User: The target is a PAAR domain-containing protein from Burkholderiaceae.

Target sequence: MPKMMALKGNLTTTGGQVLDGDHSNLDNGQPYTYHMALASCGHCGQTGPILGTANTWSVGSTHSVLDGDIVMCACPHGNNRVIARSTTYYSE

Starting nanobody, numbered sequentially along the chain: EVQLLESGGGLVQPGGSLRLSCAASGRLSSSHTLAWFRQAPGKERELVSEILLGDYIDYADSVKGRFTISRDNSKNTLYLQMNSLKPEDTAVYYCNAALYTYYSTYNYWGQGTLVTVSS

Structure prediction before any mutation:
Amino acid sequence: MPKMMALKGNLTTTGGQVLDGDHSNLDNGQPYTYHMALASCGHCGQTGPILGTANTWSVGSTHSVLDGDIVMCACPHGNNRVIARSTTYYSE
Amino acid sequence: EVQLLESGGGLVQPGGSLRLSCAASGRLSSSHTLAWFRQAPGKERELVSEILLGDYIDYADSVKGRFTISRDNSKNTLYLQMNSLKPEDTAVYYCNAALYTYYSTYNYWGQGTLVTVSS
């Protein structure tokens, strides 16, 4: 099943939020986020980069961010993950 | 349900300033992300500025340094201070409240207020 692409404003599994996006690339006015964009962690309170896993995407990014992609923070690796809610699914 | 009403739009000369207000009624909480969007004629609606969870504030590159978003919780009101206005800022400005959940995003929109920047 294709995965949803993530937007700025989407939550994370720890209650954090995607804090940045590409304002030139929109889903109904909301920016898509991207590999290495910052998101917060609702558990540890730190911000850190999202590790985007889309293998291909728009000219402006080497990796887009998909549902379930990891946000780096002070929590154990893999605890903080993006919950993508958009109108766009990634397909290779 | 949240109802939003924008005010403060008008005609202003380049370099001028305007302050937009958005009065909210209903259940607006600290769990809502608050934002200003704008839509110029013939263009898609775009995010101008927002206050994200934890009071993280962000701006579109085109307005950084000129626009300031703020909120007054005692008045249940969102503001956008717009300085150094340019003709390209001409648009209908919309107030938005978004509730991001683990299942969906719920958006509430105002009706918009027109800002015209023209000599």

Advisor: All structures and binding changes described here are computed predictions, not measurements.

User: In the first trial, how does Y102N stack up against the starting design, our reference?

Advisor: Roughly level in predicted binding, so the reference stays. In the binder's CDR3, Tyr102 rests against target Leu11 and Ile83 and makes a backbone hydrogen bond to target Arg85. Asn keeps that bond but loses the packing, suggesting the ring is dispensable. A backbone bond between binder Leu47 and target Gly29 also disappears.

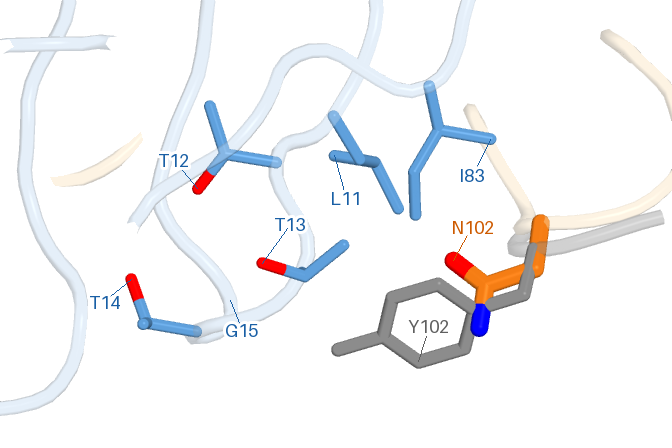
Y102N near target Leu11 and Ile83, with the old side chain gray, the new one orange and target residues blue. In every panel, a dashed line is a polar contact in that particular model; only those that persist from model to model count as bonds in the text.

User: Tell me whether T33R+Y100L affects binding.

Advisor: It seems to: predicted binding weakens. Thr33 in the binder's CDR1 only grazes target Gln17, while its CDR3 Tyr100 packs against target Gly9 and Leu11 and hydrogen-bonds to Gln30. Leu cannot make that bond, and Arg adds bulk and charge. The variant has no reliable pose, and either swap could be responsible.

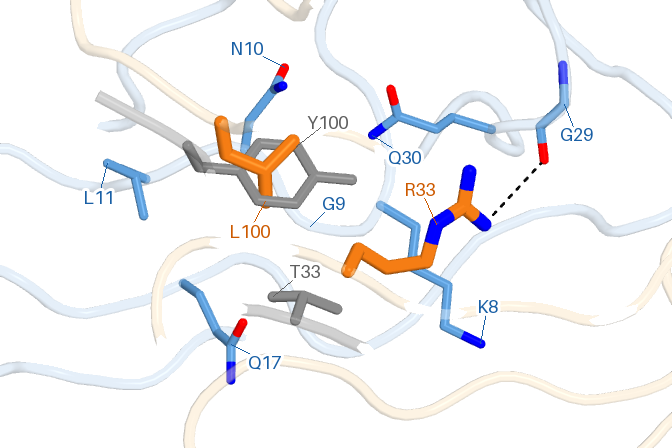
T33R+Y100L with target Gly9, Leu11, Gln17 and Gln30.

User: Does Y100V show enhanced affinity over the reference?

Advisor: No, predicted affinity is greatly diminished, and the binder cannot be placed with confidence. Val is short and branches close to the backbone, so it probably cannot cover the target's Gly9, Leu11 and Gln30 as Tyr does.

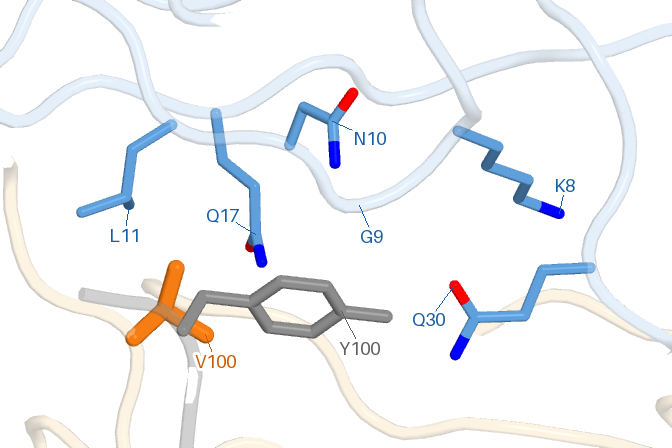
Y100V with target Gly9, Leu11 and Gln30.

User: Compared with the reference, has Y56N+Y103H improved binding?

Advisor: No, predicted binding declines sharply, with no dependable pose. The binder's CDR2 Tyr56 lies against target Leu19, and its CDR3 Tyr103 bonds through the backbone to target Arg85. His could in principle keep a backbone bond, whereas small, polar Asn is a poor partner for leucine. That points toward Y56N, though this trial cannot separate them.

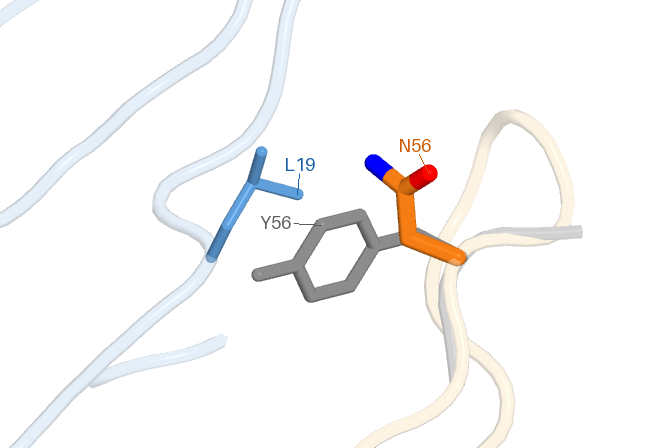
Y56N beside target Leu19, with the variant laid onto the reference pose.

User: Would moving to E50W improve our hit?

Advisor: No, it is a large predicted setback. Glu50 in the binder's CDR2 has only marginal contact with target Lys8. The variant's placement is uncertain, but a bulky indole may simply not fit beside that lysine.

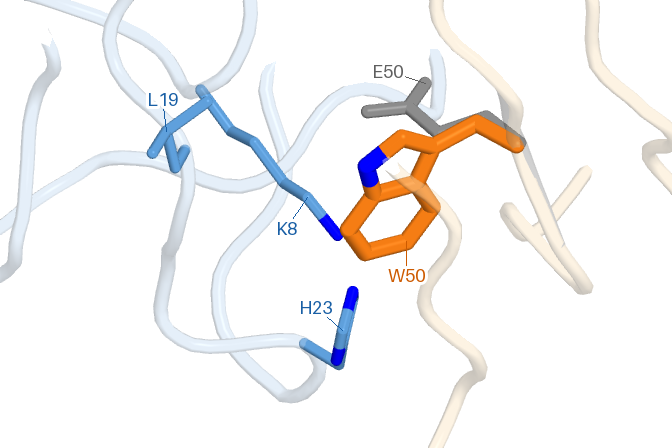
E50W with target Lys8, Leu19 and His23, overlaid on the reference pose.

User: How would you describe the impact of L53A?

Advisor: Negative, most likely, going by the prediction. The binder's CDR2 Leu53 both packs against target Gln17 and hydrogen-bonds to it through the backbone. Ala yields no trustworthy pose. It retains the backbone groups, so the missing side-chain packing is the likelier cause.

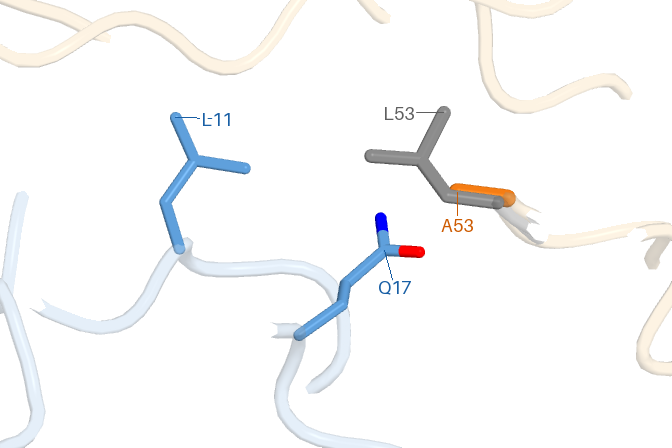
L53A with target Leu11 and Gln17.

User: How does E50R+L53G stack up against the reference?

Advisor: Far behind in predicted binding, with no settled pose. Arg puts a positive charge near target Lys8, while Gly removes the side chain that meets target Gln17 and may loosen CDR2. Either or both could hurt.

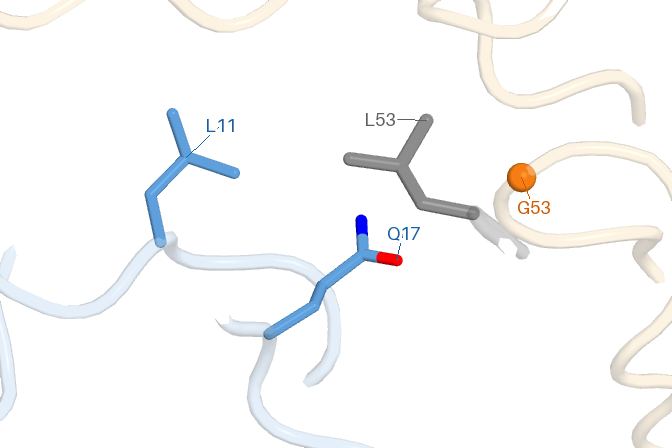
L53G with target Leu11 and Gln17, overlaid on the reference pose.

User: Tell me whether D58N+Y100V affects binding.

Advisor: It seems to: predicted binding weakens greatly, and no clear pose emerges. The binder's CDR2 Asp58 packs and forms a salt bridge with target Lys8, but also sits near the like-charged target Asp20. Asn would remove both attraction and repulsion. Y100V is already very damaging alone, so this says little about D58N.

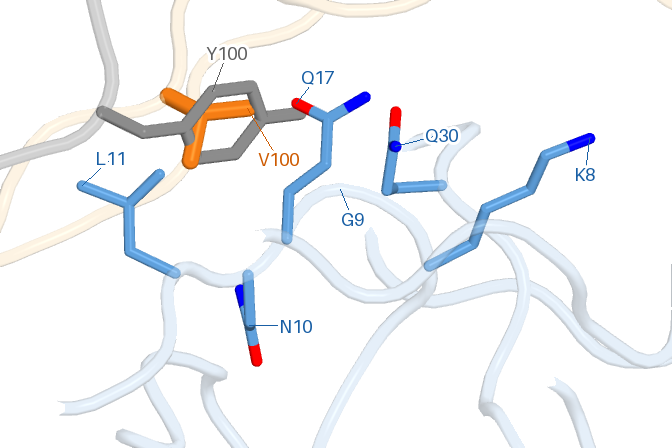
Y100V with target Lys8, Gly9, Leu11 and Gln30.

User: Does L52G+D58N show enhanced affinity?

Advisor: No, computed affinity is much diminished, and the placement is unreliable. The binder's CDR2 Leu52 nestles against target Gln17 and Leu19. Gly gives up that packing while Asn gives up the salt bridge to target Lys8, and their shares of the loss are unknown.

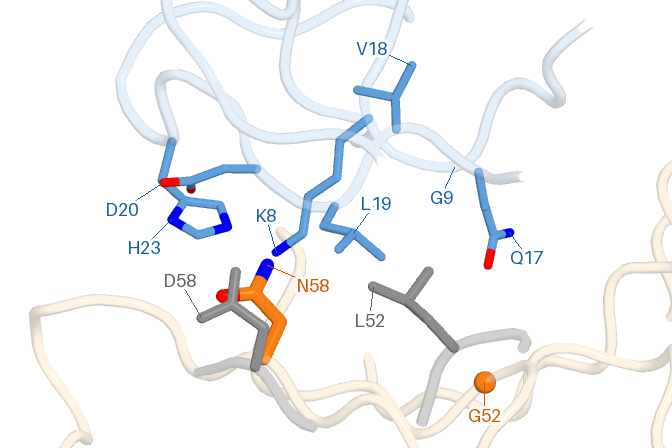
L52G+D58N with target Lys8, Gln17, Leu19 and Asp20, overlaid on the reference pose.

User: Compared with the reference, has L52W improved binding?

Advisor: No, predicted binding falls steeply, without a credible pose. Trp is hydrophobic like Leu but much larger, so the space by target Gln17 and Leu19 may only suit a medium-sized side chain.

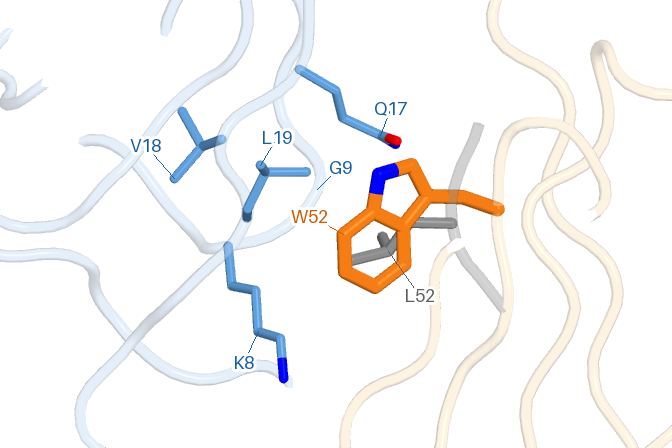
L52W with target Gln17, Val18 and Leu19, overlaid on the reference pose.

User: Would L53S improve our hit?

Advisor: No, it is a predicted setback, and the pose is uncertain. Ser could hydrogen-bond to target Gln17, but its hydroxyl apparently does not replace Leu's packing. This agrees with the Ala result.

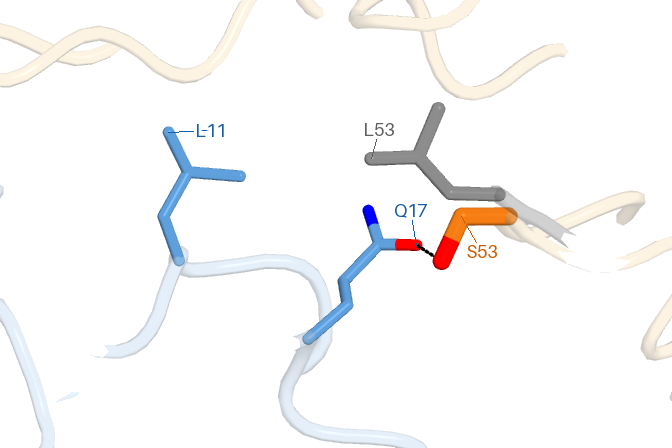
L53S with target Leu11 and Gln17.

User: How would you describe the impact of T33S?

Advisor: Negligible, most likely, in the prediction. Where the binder's Thr33 just brushes target Gln17, Ser forms a hydrogen bond with it. That may merely replace a bond to water, and the swap is not kept.

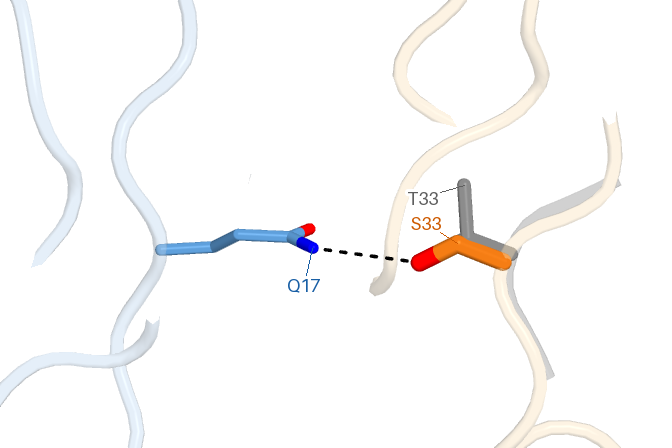
T33S beside target Gln17.

User: How does L53I+Y102G stack up?

Advisor: Behind the reference in predicted binding, with no firm pose. Ile branches differently from Leu and may fit target Gln17 less well. Gly drops the packing on target Leu11 and Ile83, a loss tolerated with Asn, but it also makes CDR3 more flexible. Neither swap can be singled out.

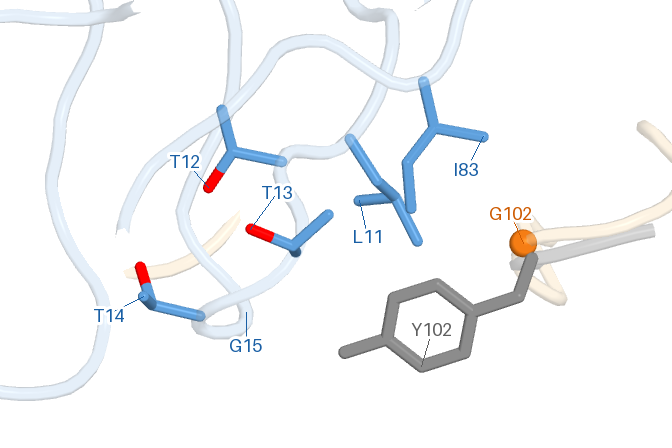
Y102G with target Leu11, Thr12 and Ile83.

User: Tell me whether E50K+Y59H affects binding.

Advisor: It seems to: predicted binding weakens severely, and the binder has no convincing placement. Tyr59 in its CDR2 hardly reaches target His23, so it has little contact to lose. Lys50, like Arg earlier, brings positive charge toward target Lys8. Repulsion is plausible, though neither charge reversal appears alone.

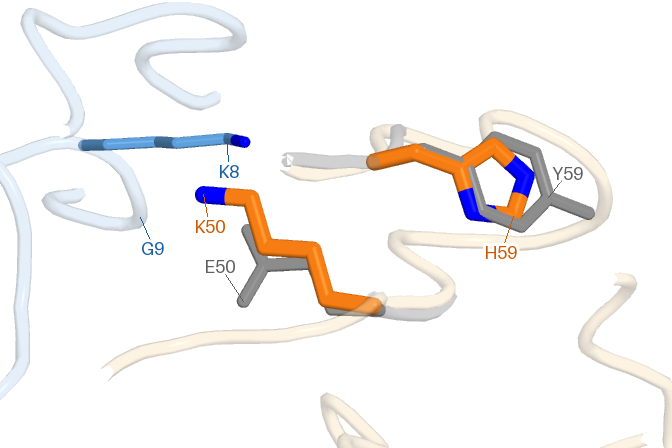
E50K+Y59H with target Lys8 and Gly9, overlaid on the reference pose.

User: Does Y56S show enhanced affinity?

Advisor: No, predicted affinity is greatly diminished, with no reliable pose. Ser removes the ring that covers target Leu19. This single swap suggests that the hydrophobic contact matters, and that losing it could also explain the Y56N+Y103H result.

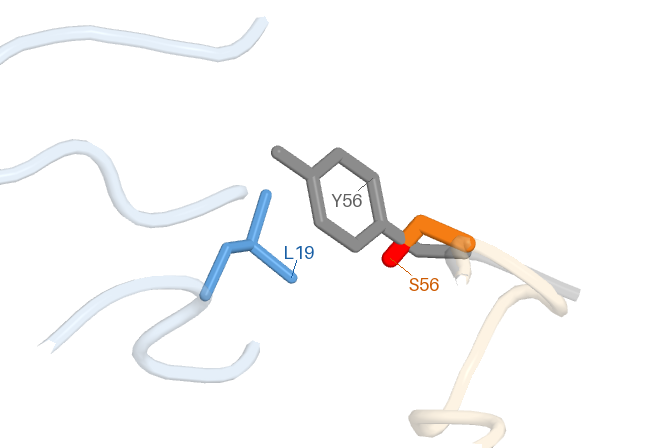
Y56S beside target Leu19, overlaid on the reference pose.

User: Compared with the reference, has Y59F+Y100M improved binding?

Advisor: Yes, predicted binding improves, and this becomes the reference. The binder's Phe59, like Tyr, only skims target His23. Its Met100 keeps the packing on target Gly9 and Leu11 and replaces the hydrogen bond to Gln30 with packing. A long, flexible, unbranched chain may fit where Val and Leu seemingly do not, although neither swap is isolated here.

Other contacts shift too. Binder framework residues Phe37 and Arg45 now meet target Leu26, and binder Leu47 moves its backbone bond from target Gly29 to His23. Binder Asp58 stops packing against target Lys8.

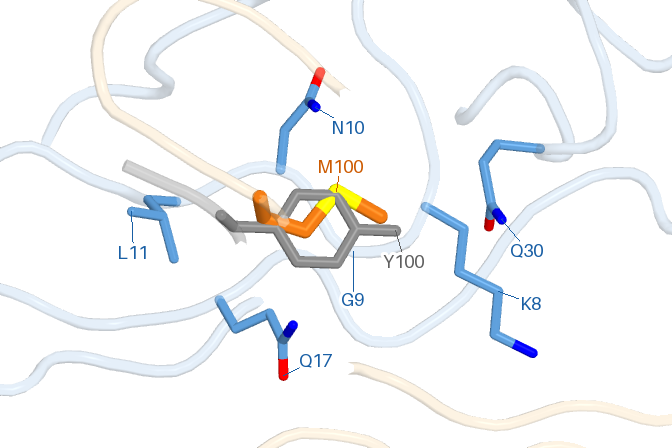
Y100M with target Gly9, Leu11 and Gln30.

User: Would adding E50Q to this reference improve our hit?

Advisor: Yes, it is a predicted improvement, and it is kept. In the reference, binder Glu50 now forms a salt bridge with target Lys8. Gln trades this for hydrogen bonds to both target Lys8 and Gln30, while binder Leu52 loses its packing on target Gln17. An amide can both accept and donate hydrogen bonds, and binder Asp58 still pairs with the lysine, so a second negative charge may be unnecessary.

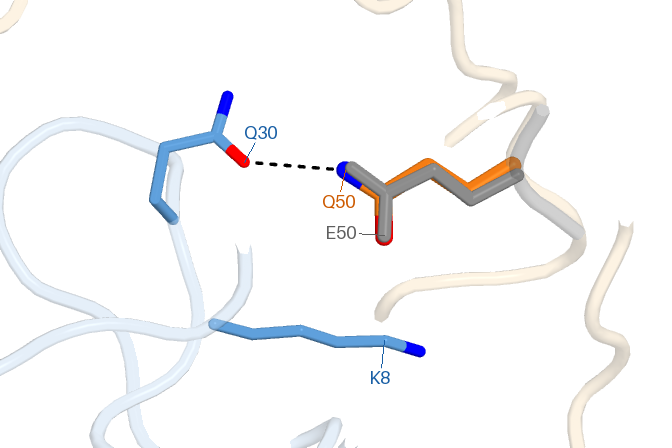
E50Q with target Lys8 and Gln30.

User: Which design is best overall?

Advisor: The one carrying E50Q+Y59F+Y100M. Its predicted binding is far better than the starting design's, though the modelled interface is only moderately confident.

Final sequence: EVQLLESGGGLVQPGGSLRLSCAASGRLSSSHTLAWFRQAPGKERELVSQILLGDYIDFADSVKGRFTISRDNSKNTLYLQMNSLKPEDTAVYYCNAALMTYYSTYNYWGQGTLVTVSS

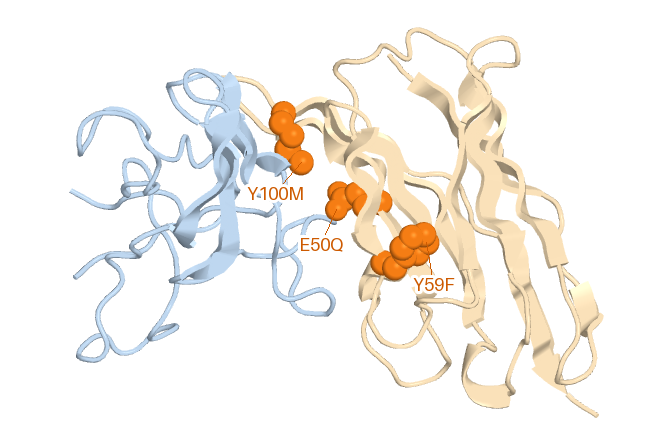
The whole final complex, with the target pale blue, the binder pale orange and the changed side chains as orange spheres.

User: What does this target want from a binder?

Advisor: The predictions favor hydrophobic cover from CDR2: Leu52 and aromatic Tyr56 against target Leu19, and Leu53 against target Gln17. Near target Lys8, they favor a neutral amide at binder position 50, which also reaches target Gln30. The binder's Asp58 supplies the salt bridge, though it is never changed alone.

In CDR3, they favor flexible Met100 across target Gly9, Leu11 and Gln30, with the caveat that it arrives together with Phe59. Binder Asn96 and Asn107 also hydrogen-bond to target Gln30, and the framework rests on target His23, Leu26 and Gly29, but no swap probes those contacts. Binder positions 33 and 102 tolerate Ser and Asn respectively, without predicted gain.

The predictions argue against Trp at binder positions 50 or 52, small side chains at 53 or 56, and Val at 100. Less certainly, since the evidence comes from paired swaps, they disfavor Gly at 52 and positive charge at 50, next to the target's Lys8.